# An antibody Fv against a flagellar export chaperone

The target is a flagellar export chaperone protein from Salinisphaera, or possibly one domain of it. Its site spans two helical stretches and the C-terminal tail.

Target sequence: MNEQQQDIVAGYAALLELNKKMIEIAVAGEWENLVEMKSEHLCQVETLMSIEYDVAVNDAFREAKRAVLIQIAATEQELRDRLQLRMDELSGAISQARSQRRVKKAYEKAAIC

Starting Fv: VH: QVQLVESGGGLIQPGGSLRLSCAASGFSVRHYVMSWVRQAPGKGLEWVSVIGRRGRTVYADSVKGRFTISRDNSKNTLYLQMNSLRAEDTAVYYCARELLFRRALAYWGQGTLVTVSS VL: QSALTQPPSASGSPGQSVTISCTGTSSNIGGYDYVSWYQQHPGKAPKLMIYEVSKRASGVPDRFSGSKSGNTASLTVSGLQAEDEADYYCSSLDSILKGDVFGGGTKLTVL

Here is the predicted structure of the unmutated complex.
Amino acid sequence: MNEQQQDIVAGYAALLELNKKMIEIAVAGEWENLVEMKSEHLCQVETLMSIEYDVAVNDAFREAKRAVLIQIAATEQELRDRLQLRMDELSGAISQARSQRRVKKAYEKAAIC
Amino acid sequence: QVQLVESGGGLIQPGGSLRLSCAASGFSVRHYVMSWVRQAPGKGLEWVSVIGRRGRTVYADSVKGRFTISRDNSKNTLYLQMNSLRAEDTAVYYCARELLFRRALAYWGQGTLVTVSS
Amino acid sequence: QSALTQPPSASGSPGQSVTISCTGTSSNIGGYDYVSWYQQHPGKAPKLMIYEVSKRASGVPDRFSGSKSGNTASLTVSGLQAEDEADYYCSSLDSILKGDVFGGGTKLTVL
């Protein structure tokens, strides 16, 4: 694989790591942090699609990308399942949504995306 | 092959202006977070400025209001406009690119020297 | 007055291990996992060695490793070689300065 292909595969690996972190945050119930992480997730997906539009494709690249995409799909399904559980919980406890906690500063490097 | 080549450094008097350029090859500057980092002679590294994938910019307090980071996607080039230069701005200026989606500077140019002296 | 404190020097003999510390605060190393390590040989640009505390950059030998505990990050270089003689800088995101900060650097000497 050339450097551009390696960058893209590493980019998908970073997206998978972000999904796993989002699952951890969802398990911990830190829902406001999850909203900010979802914004970064969308930006990464858009960036990957934009980069890949003009990048050459070969078998090594397809194989490396496919291996990561399988895991991304699994983690995205787990996230959807956990979000559905949260939505069901909120339907039963709507009166509890009052004051907002300050959002964590994990993205203070200017929220660069 | 990723490559960054800085230019535009030189000798300038205090209060002067310079524009540094960083010509990129092997990637498109619009897709990556890119930074300027400087190193005064015999000193350590100091972050100067960063531009994000969506064009948001951040500056170190020491240069805020005087320096402007920008890029021209059609020329695949990053810029640092430096105004109101001071003696303490004397340094080698490096252009650097982050890893994709990682907050780490993986690719660096060889730097361009800016000397601010009377 | 770097926001991150490194020892000014470190040394070891070929084949030994050396650990370089980088101490910050809860606003940087203690609060985030955005710790990186850079190697710089004289007259050269910095080279990324470690990112996100413990991940090796592409092409970096596995004798370089990173970790953190509390407010202190560490770079360990095992199996020292002559080519490892260089300056080493840590960096971190900092929530108060709202950007990256660097350590003051450590000159590693291979004896």

Binder residues are marked HC (heavy chain) or LC (light chain), and unmarked residues are the target's. Numbering runs sequentially along each chain. All structures and binding outcomes are computed, and none has been checked by experiment.

## The heavy-chain loops

The first variant has tyrosine in place of HC Arg56, which rests on Ala110; lysine for HC Arg97, paired with Asp7; and leucine for LC Tyr34, which lacks steady contact. Predicted affinity falls relative to the start. Tyrosine meets Ile112 and lysine keeps the salt bridge, so the contacts leave the decline unexplained.

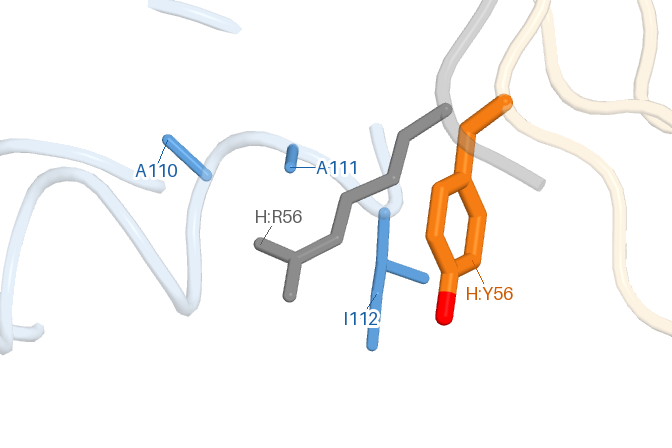
Tyrosine in place of HC Arg56 near Ala110 and Ile112, with the old side chain gray, the new orange and the target blue. Only one of the repeated predictions is pictured each time, with dashes for its possible hydrogen bonds; some don't hold up in repeat predictions, and the text doesn't count them.

Next, asparagine replaces HC His31 (on Ser50 and Ile51), lysine HC Arg54 (on Cys43 and Cys113), and serine HC Arg102 (on Ala14 and Glu17). These swaps severely impair predicted binding. Serine makes no steady contact, and both HC Arg102 and LC Lys55 lose their salt bridges to Glu17, a likely cost.

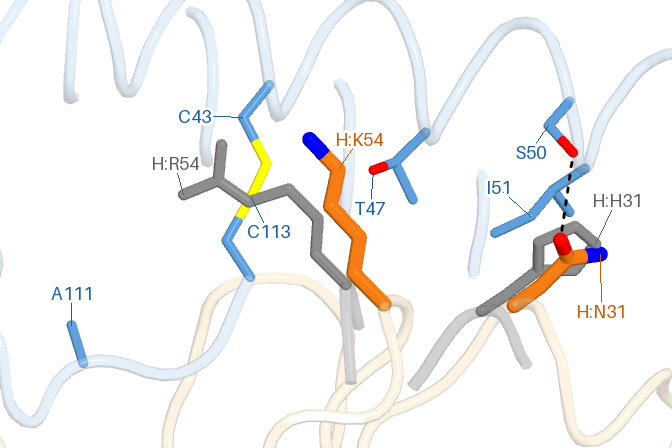
Asparagine for HC His31 and lysine for HC Arg54, with Cys43, Ser50, Ile51 and Cys113.

Phenylalanine takes the place of HC Tyr32, hydrogen-bonded to Asp7; leucine that of HC Arg53, which pairs with Glu40 and touches Thr47 and Cys113; and leucine that of LC Tyr32, which grazes Lys105. The modelled consequence is a gain, and this becomes the best design so far. HC Phe32 lies against Asp7 and LC Leu32 against Glu108. HC Leu53 nestles among Cys43, Ile112 and Cys113, bonding backbone to backbone with Ile112. This nonpolar fit may outweigh the lost salt bridge, though no swap is isolated.

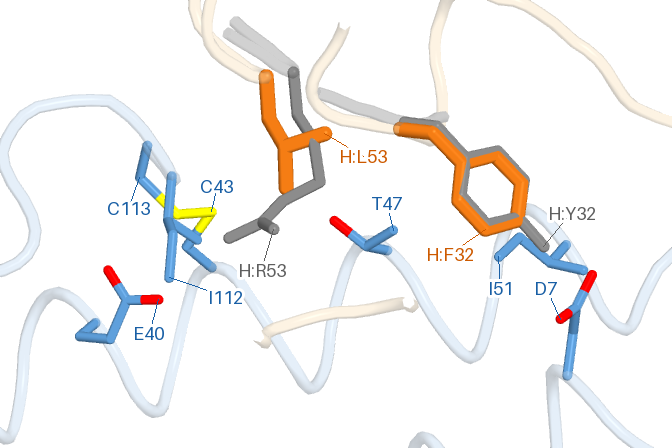
Leucine for HC Arg53 and phenylalanine for HC Tyr32, with Asp7, Cys43, Ile112 and Cys113.

## Between the helices and along the tail

HC Phe101 lies among Gly11, Ala14, Gln44, Thr47 and Leu48. Leucine replaces it, with phenylalanine for LC Tyr34 (grazing Tyr107) and glycine for LC Ser95 (on Glu108). Predicted binding strength shrinks sharply, and no reliable pose emerges. Leucine may fit poorly where a flat ring bridges the helices.

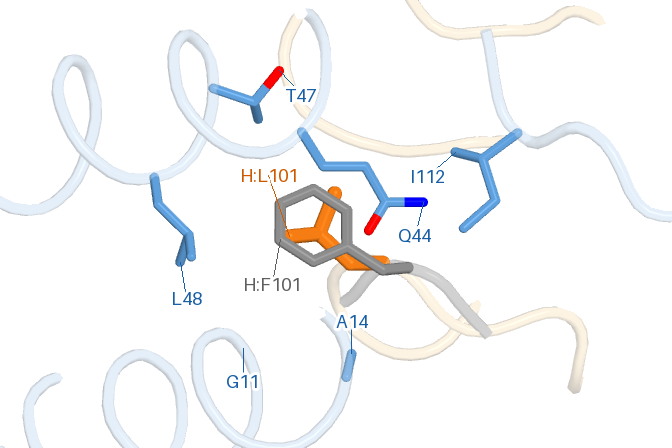
Leucine for HC Phe101, with Gly11, Ala14, Gln44, Thr47 and Leu48.

Another variant has valine for HC Ile51 (no steady contact), glutamine for HC Arg54 (on Cys43 and Cys113), and tryptophan for HC Arg56 (brushing the tail). Predicted affinity stays about level, and the swaps are not kept. Tryptophan covers Ala111 through Cys113, but Cys43 loses contact with HC positions 53 and 54, perhaps offsetting that.

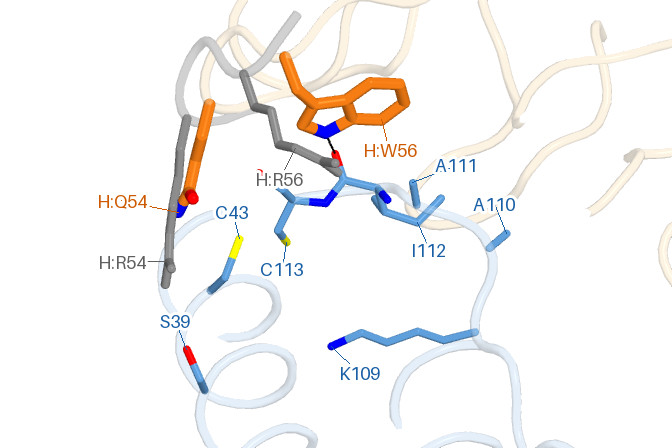
Tryptophan for HC Arg56 and glutamine for HC Arg54, with Cys43, Ala111, Ile112 and Cys113.

Tyrosine returns in place of HC Phe32 (on Asp7), with leucine for HC Arg103 (on Ile112) and histidine for LC Tyr34 (grazing Tyr107). Together they impair predicted binding. The hydrogen bond to Asp7 reappears and leucine still touches Ile112, so no clear cause stands out.

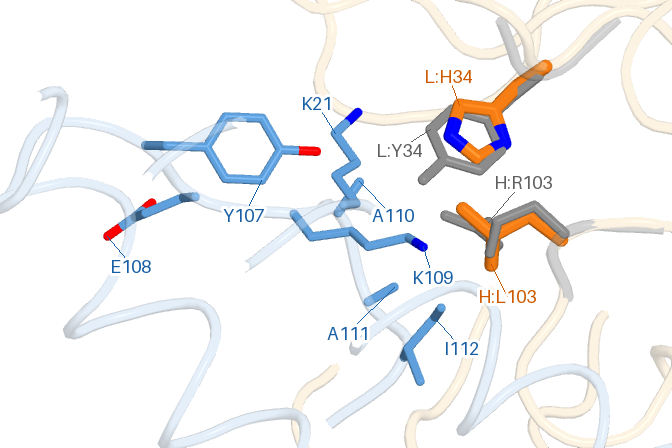
Leucine for HC Arg103 and histidine for LC Tyr34, with Tyr107, Lys109 and Ile112.

Lysines replace HC Arg30 and HC Arg56, which skim Ser50 and the tail respectively, while isoleucine replaces HC Phe101 between the helices. The computed result is a large loss, with the binder's placement uncertain. Suspicion again falls on the missing ring.

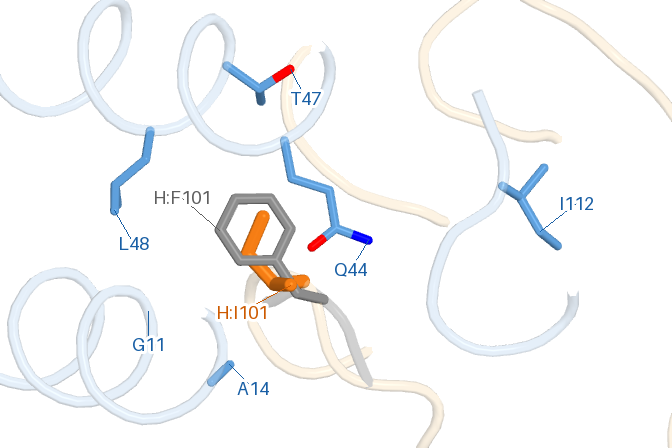
Isoleucine for HC Phe101, with Gly11, Ala14, Gln44 and Leu48.

The next swaps are phenylalanine for HC Leu53 (on Cys43 and the tail), aspartate for HC Arg102 (paired with Glu17), and arginine for LC Leu93 (grazing Ala110). Expected binding strength shrinks greatly, without a dependable pose. Aspartate could repel Glu17, and phenylalanine may crowd the leucine's niche.

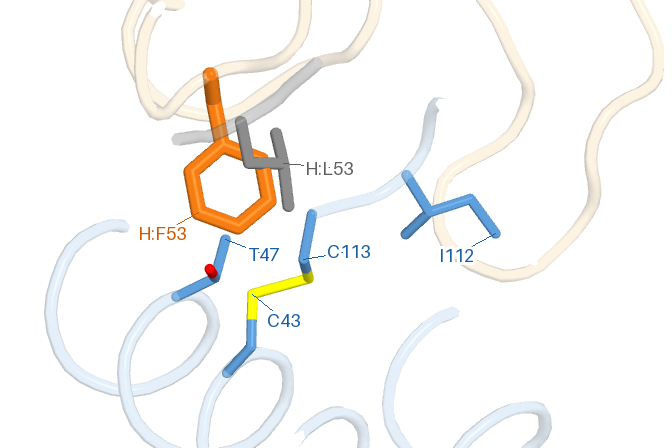
Phenylalanine for HC Leu53 near Cys43, Ile112 and Cys113, laid onto the earlier design's pose.

## CDR-H3 and its neighbours

Serine stands in for HC Leu100 (on Gly11 and Ile51), threonine for LC Tyr34 (grazing Tyr107), and aspartate for LC Ser95 (on Glu108). Predicted affinity falls steeply, and the complex is left unresolved. Serine offers little nonpolar cover, and aspartate would bring like charge toward Glu108.

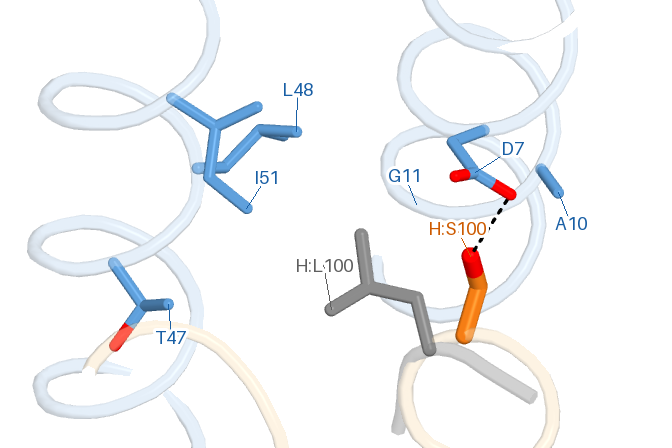
Serine for HC Leu100, with Ala10, Gly11 and Ile51.

Tryptophans replace HC Gly52, which skims Ala111 and Ile112, and HC Arg103, which rests on Ile112. Arginine replaces LC Glu52, near the like-charged Glu17. This combination badly impairs modelled binding. Arginine pairs with Glu17, but the pose shifts: HC Val33 leaves Ile112, HC Leu53 loses its backbone bond, and HC Leu100 leaves Gly11. The added bulk probably displaces the tail.

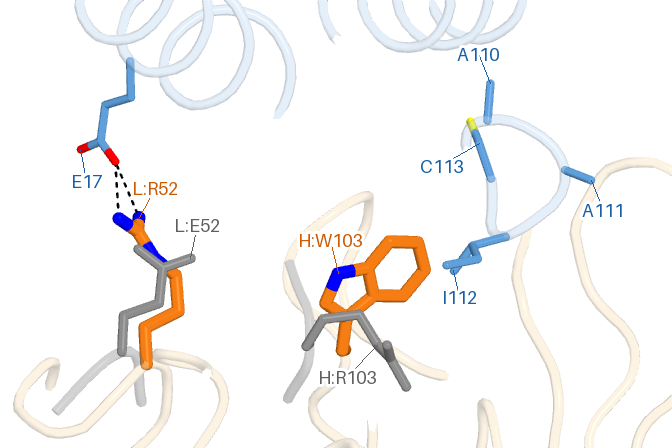
Tryptophan for HC Arg103 and arginine for LC Glu52, with Glu17 and Ile112.

Valine goes in for HC Phe101 (between the helices), lysine for HC Arg102 (on Ala14 and Glu17), and threonine for LC Ser95 (on Glu108). The prediction is a heavy loss, with no trustworthy pose. Lysine preserves the charge, but valine is probably too short to reach both helices.

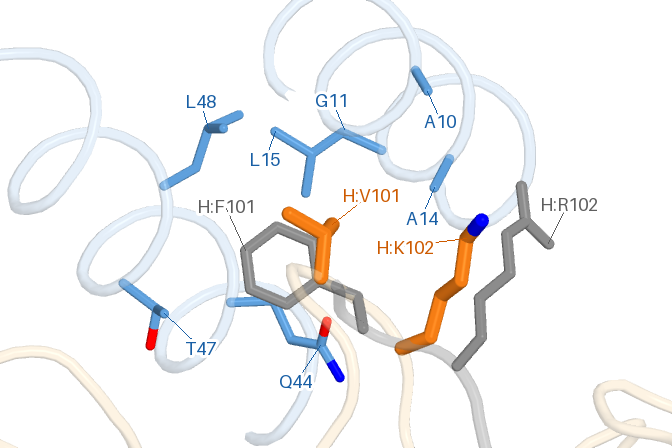
Valine for HC Phe101 and lysine for HC Arg102, with Gly11, Ala14 and Leu48.

Tyrosine replaces HC Arg30 (skimming Ser50), leucine HC Val50 (skimming Ala111), and isoleucine HC Leu100 (on Gly11 and Ile51). Predicted binding strength grows, making this the best design so far. Isoleucine settles on Ala10 and Gly11, and the backbone of HC Gln1 bonds to Glu3, while the other new residues contribute little contact. Isoleucine's branching may suit these small residues, though the credit cannot be separated.

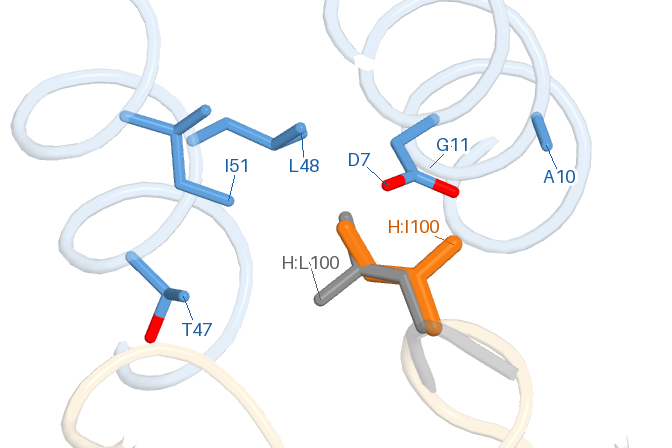
Isoleucine for HC Leu100, with Ala10, Gly11 and Ile51.

## The acidic rim and the central contacts

Serine replaces HC Arg56, which brushes Ala111 and Cys113, while glycine replaces HC Arg102 and glutamate LC Lys55, both partners of Glu17. Computed affinity falls far, and no credible pose results. Glu17 would lose its positive partners and face another acid, a plausible cause.

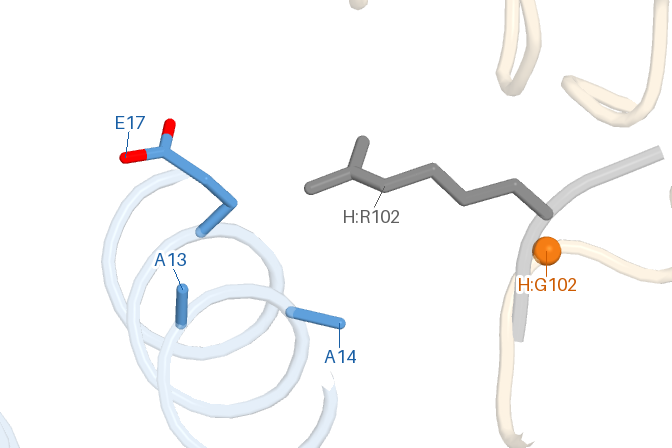
Glycine for HC Arg102, with Ala13, Ala14 and Glu17.

Proline comes in for HC Leu53 (backbone-bonded to Ile112), tyrosine for HC Arg97 (paired with Asp7), and leucine for LC Glu52 (near Glu17). These greatly impair predicted binding and leave the docking uncertain. Proline lacks an amide hydrogen and may disrupt the backbone pairing, while tyrosine cannot form a salt bridge.

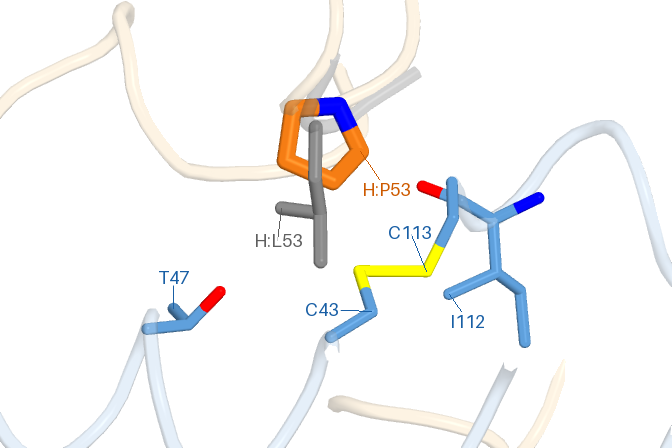
Proline for HC Leu53 near Cys43, Ile112 and Cys113, laid onto the earlier design's pose.

Phenylalanines replace HC Leu53 and HC Arg54, which both hold Cys43 and the tail, the arginine also pairing with Glu46. Tyrosine replaces HC Arg97, the partner of Asp7. The modelled outcome is a large loss. Tyrosine hydrogen-bonds to Asp7, but in a shifted pose both phenylalanines move to Thr47 and HC His31 leaves Ser50. Releasing the tail and the salt bridges probably contributes.

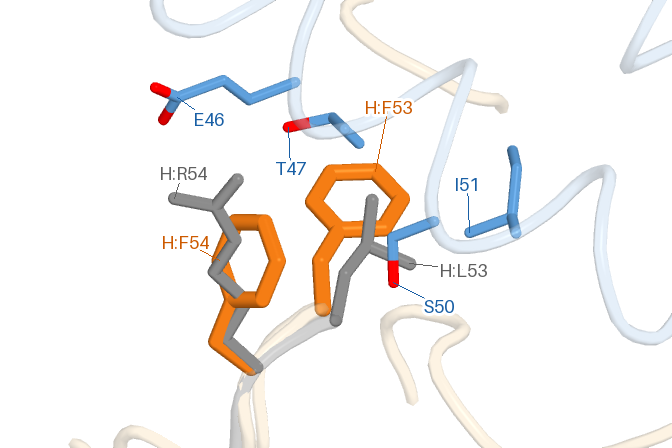
Phenylalanines for HC Leu53 and HC Arg54, with Glu46, Thr47 and Ser50, the old binder laid onto the new pose.

Tyrosines replace HC Phe101 (between the helices) and LC Ser95 (on Glu108), with aspartate for LC Tyr34 (on Lys109). Predicted binding strength shrinks drastically, with no convincing pose. Even an added hydroxyl may misfit between the helices, although the light-chain swaps could be responsible.

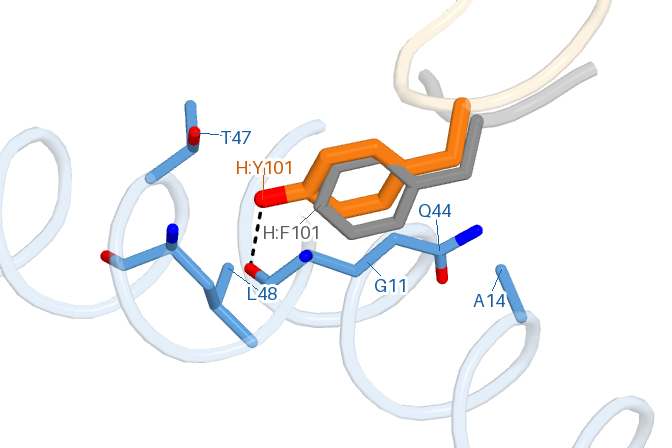
Tyrosine for HC Phe101, with Gly11, Ala14, Gln44, Thr47 and Leu48.

## What the site asks of a binder

The best design overall carries HC Tyr30, HC Phe32, HC Leu50, HC Leu53, HC Ile100 and LC Leu32. Its interface is confidently modelled, and it is predicted to bind far better than the start.

Final Fv: VH: QVQLVESGGGLIQPGGSLRLSCAASGFSVYHFVMSWVRQAPGKGLEWVSLIGLRGRTVYADSVKGRFTISRDNSKNTLYLQMNSLRAEDTAVYYCARELIFRRALAYWGQGTLVTVSS VL: QSALTQPPSASGSPGQSVTISCTGTSSNIGGLDYVSWYQQHPGKAPKLMIYEVSKRASGVPDRFSGSKSGNTASLTVSGLQAEDEADYYCSSLDSILKGDVFGGGTKLTVL

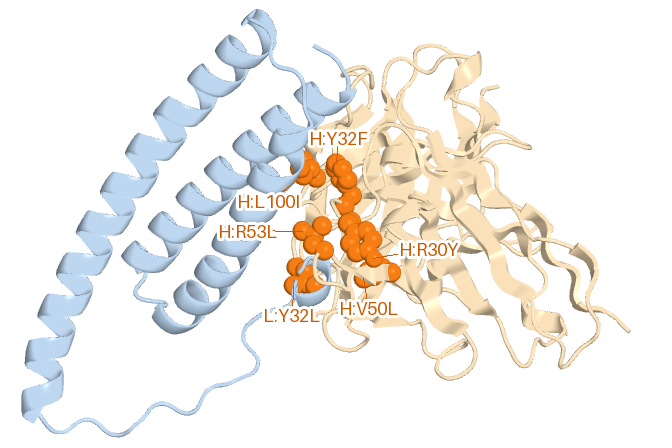
The whole final complex, target pale blue and binder pale orange, with changed side chains as orange spheres.

Because every variant combines swaps, preferences at single positions remain inferences. The predictions favor a nonpolar centre: phenylalanine at HC 101 between the helices, isoleucine at HC 100 over Ala10 and Gly11, and leucine at HC 53 against Cys43 and the tail, with its backbone bond intact. Around this centre they favor positive partners for the target's acids: HC Arg97 for Asp7, HC Arg54 for Glu46, and HC Arg102 and LC Lys55 for Glu17.

The predictions disfavor replacing HC Phe101 or HC Arg102, even conservatively, as well as putting a ring at HC 53 or bulk at HC 52 and 103. Variants that alter LC Tyr34 or LC Ser95 also consistently fare worse, and new acids facing Glu17 or Glu108 appear best avoided.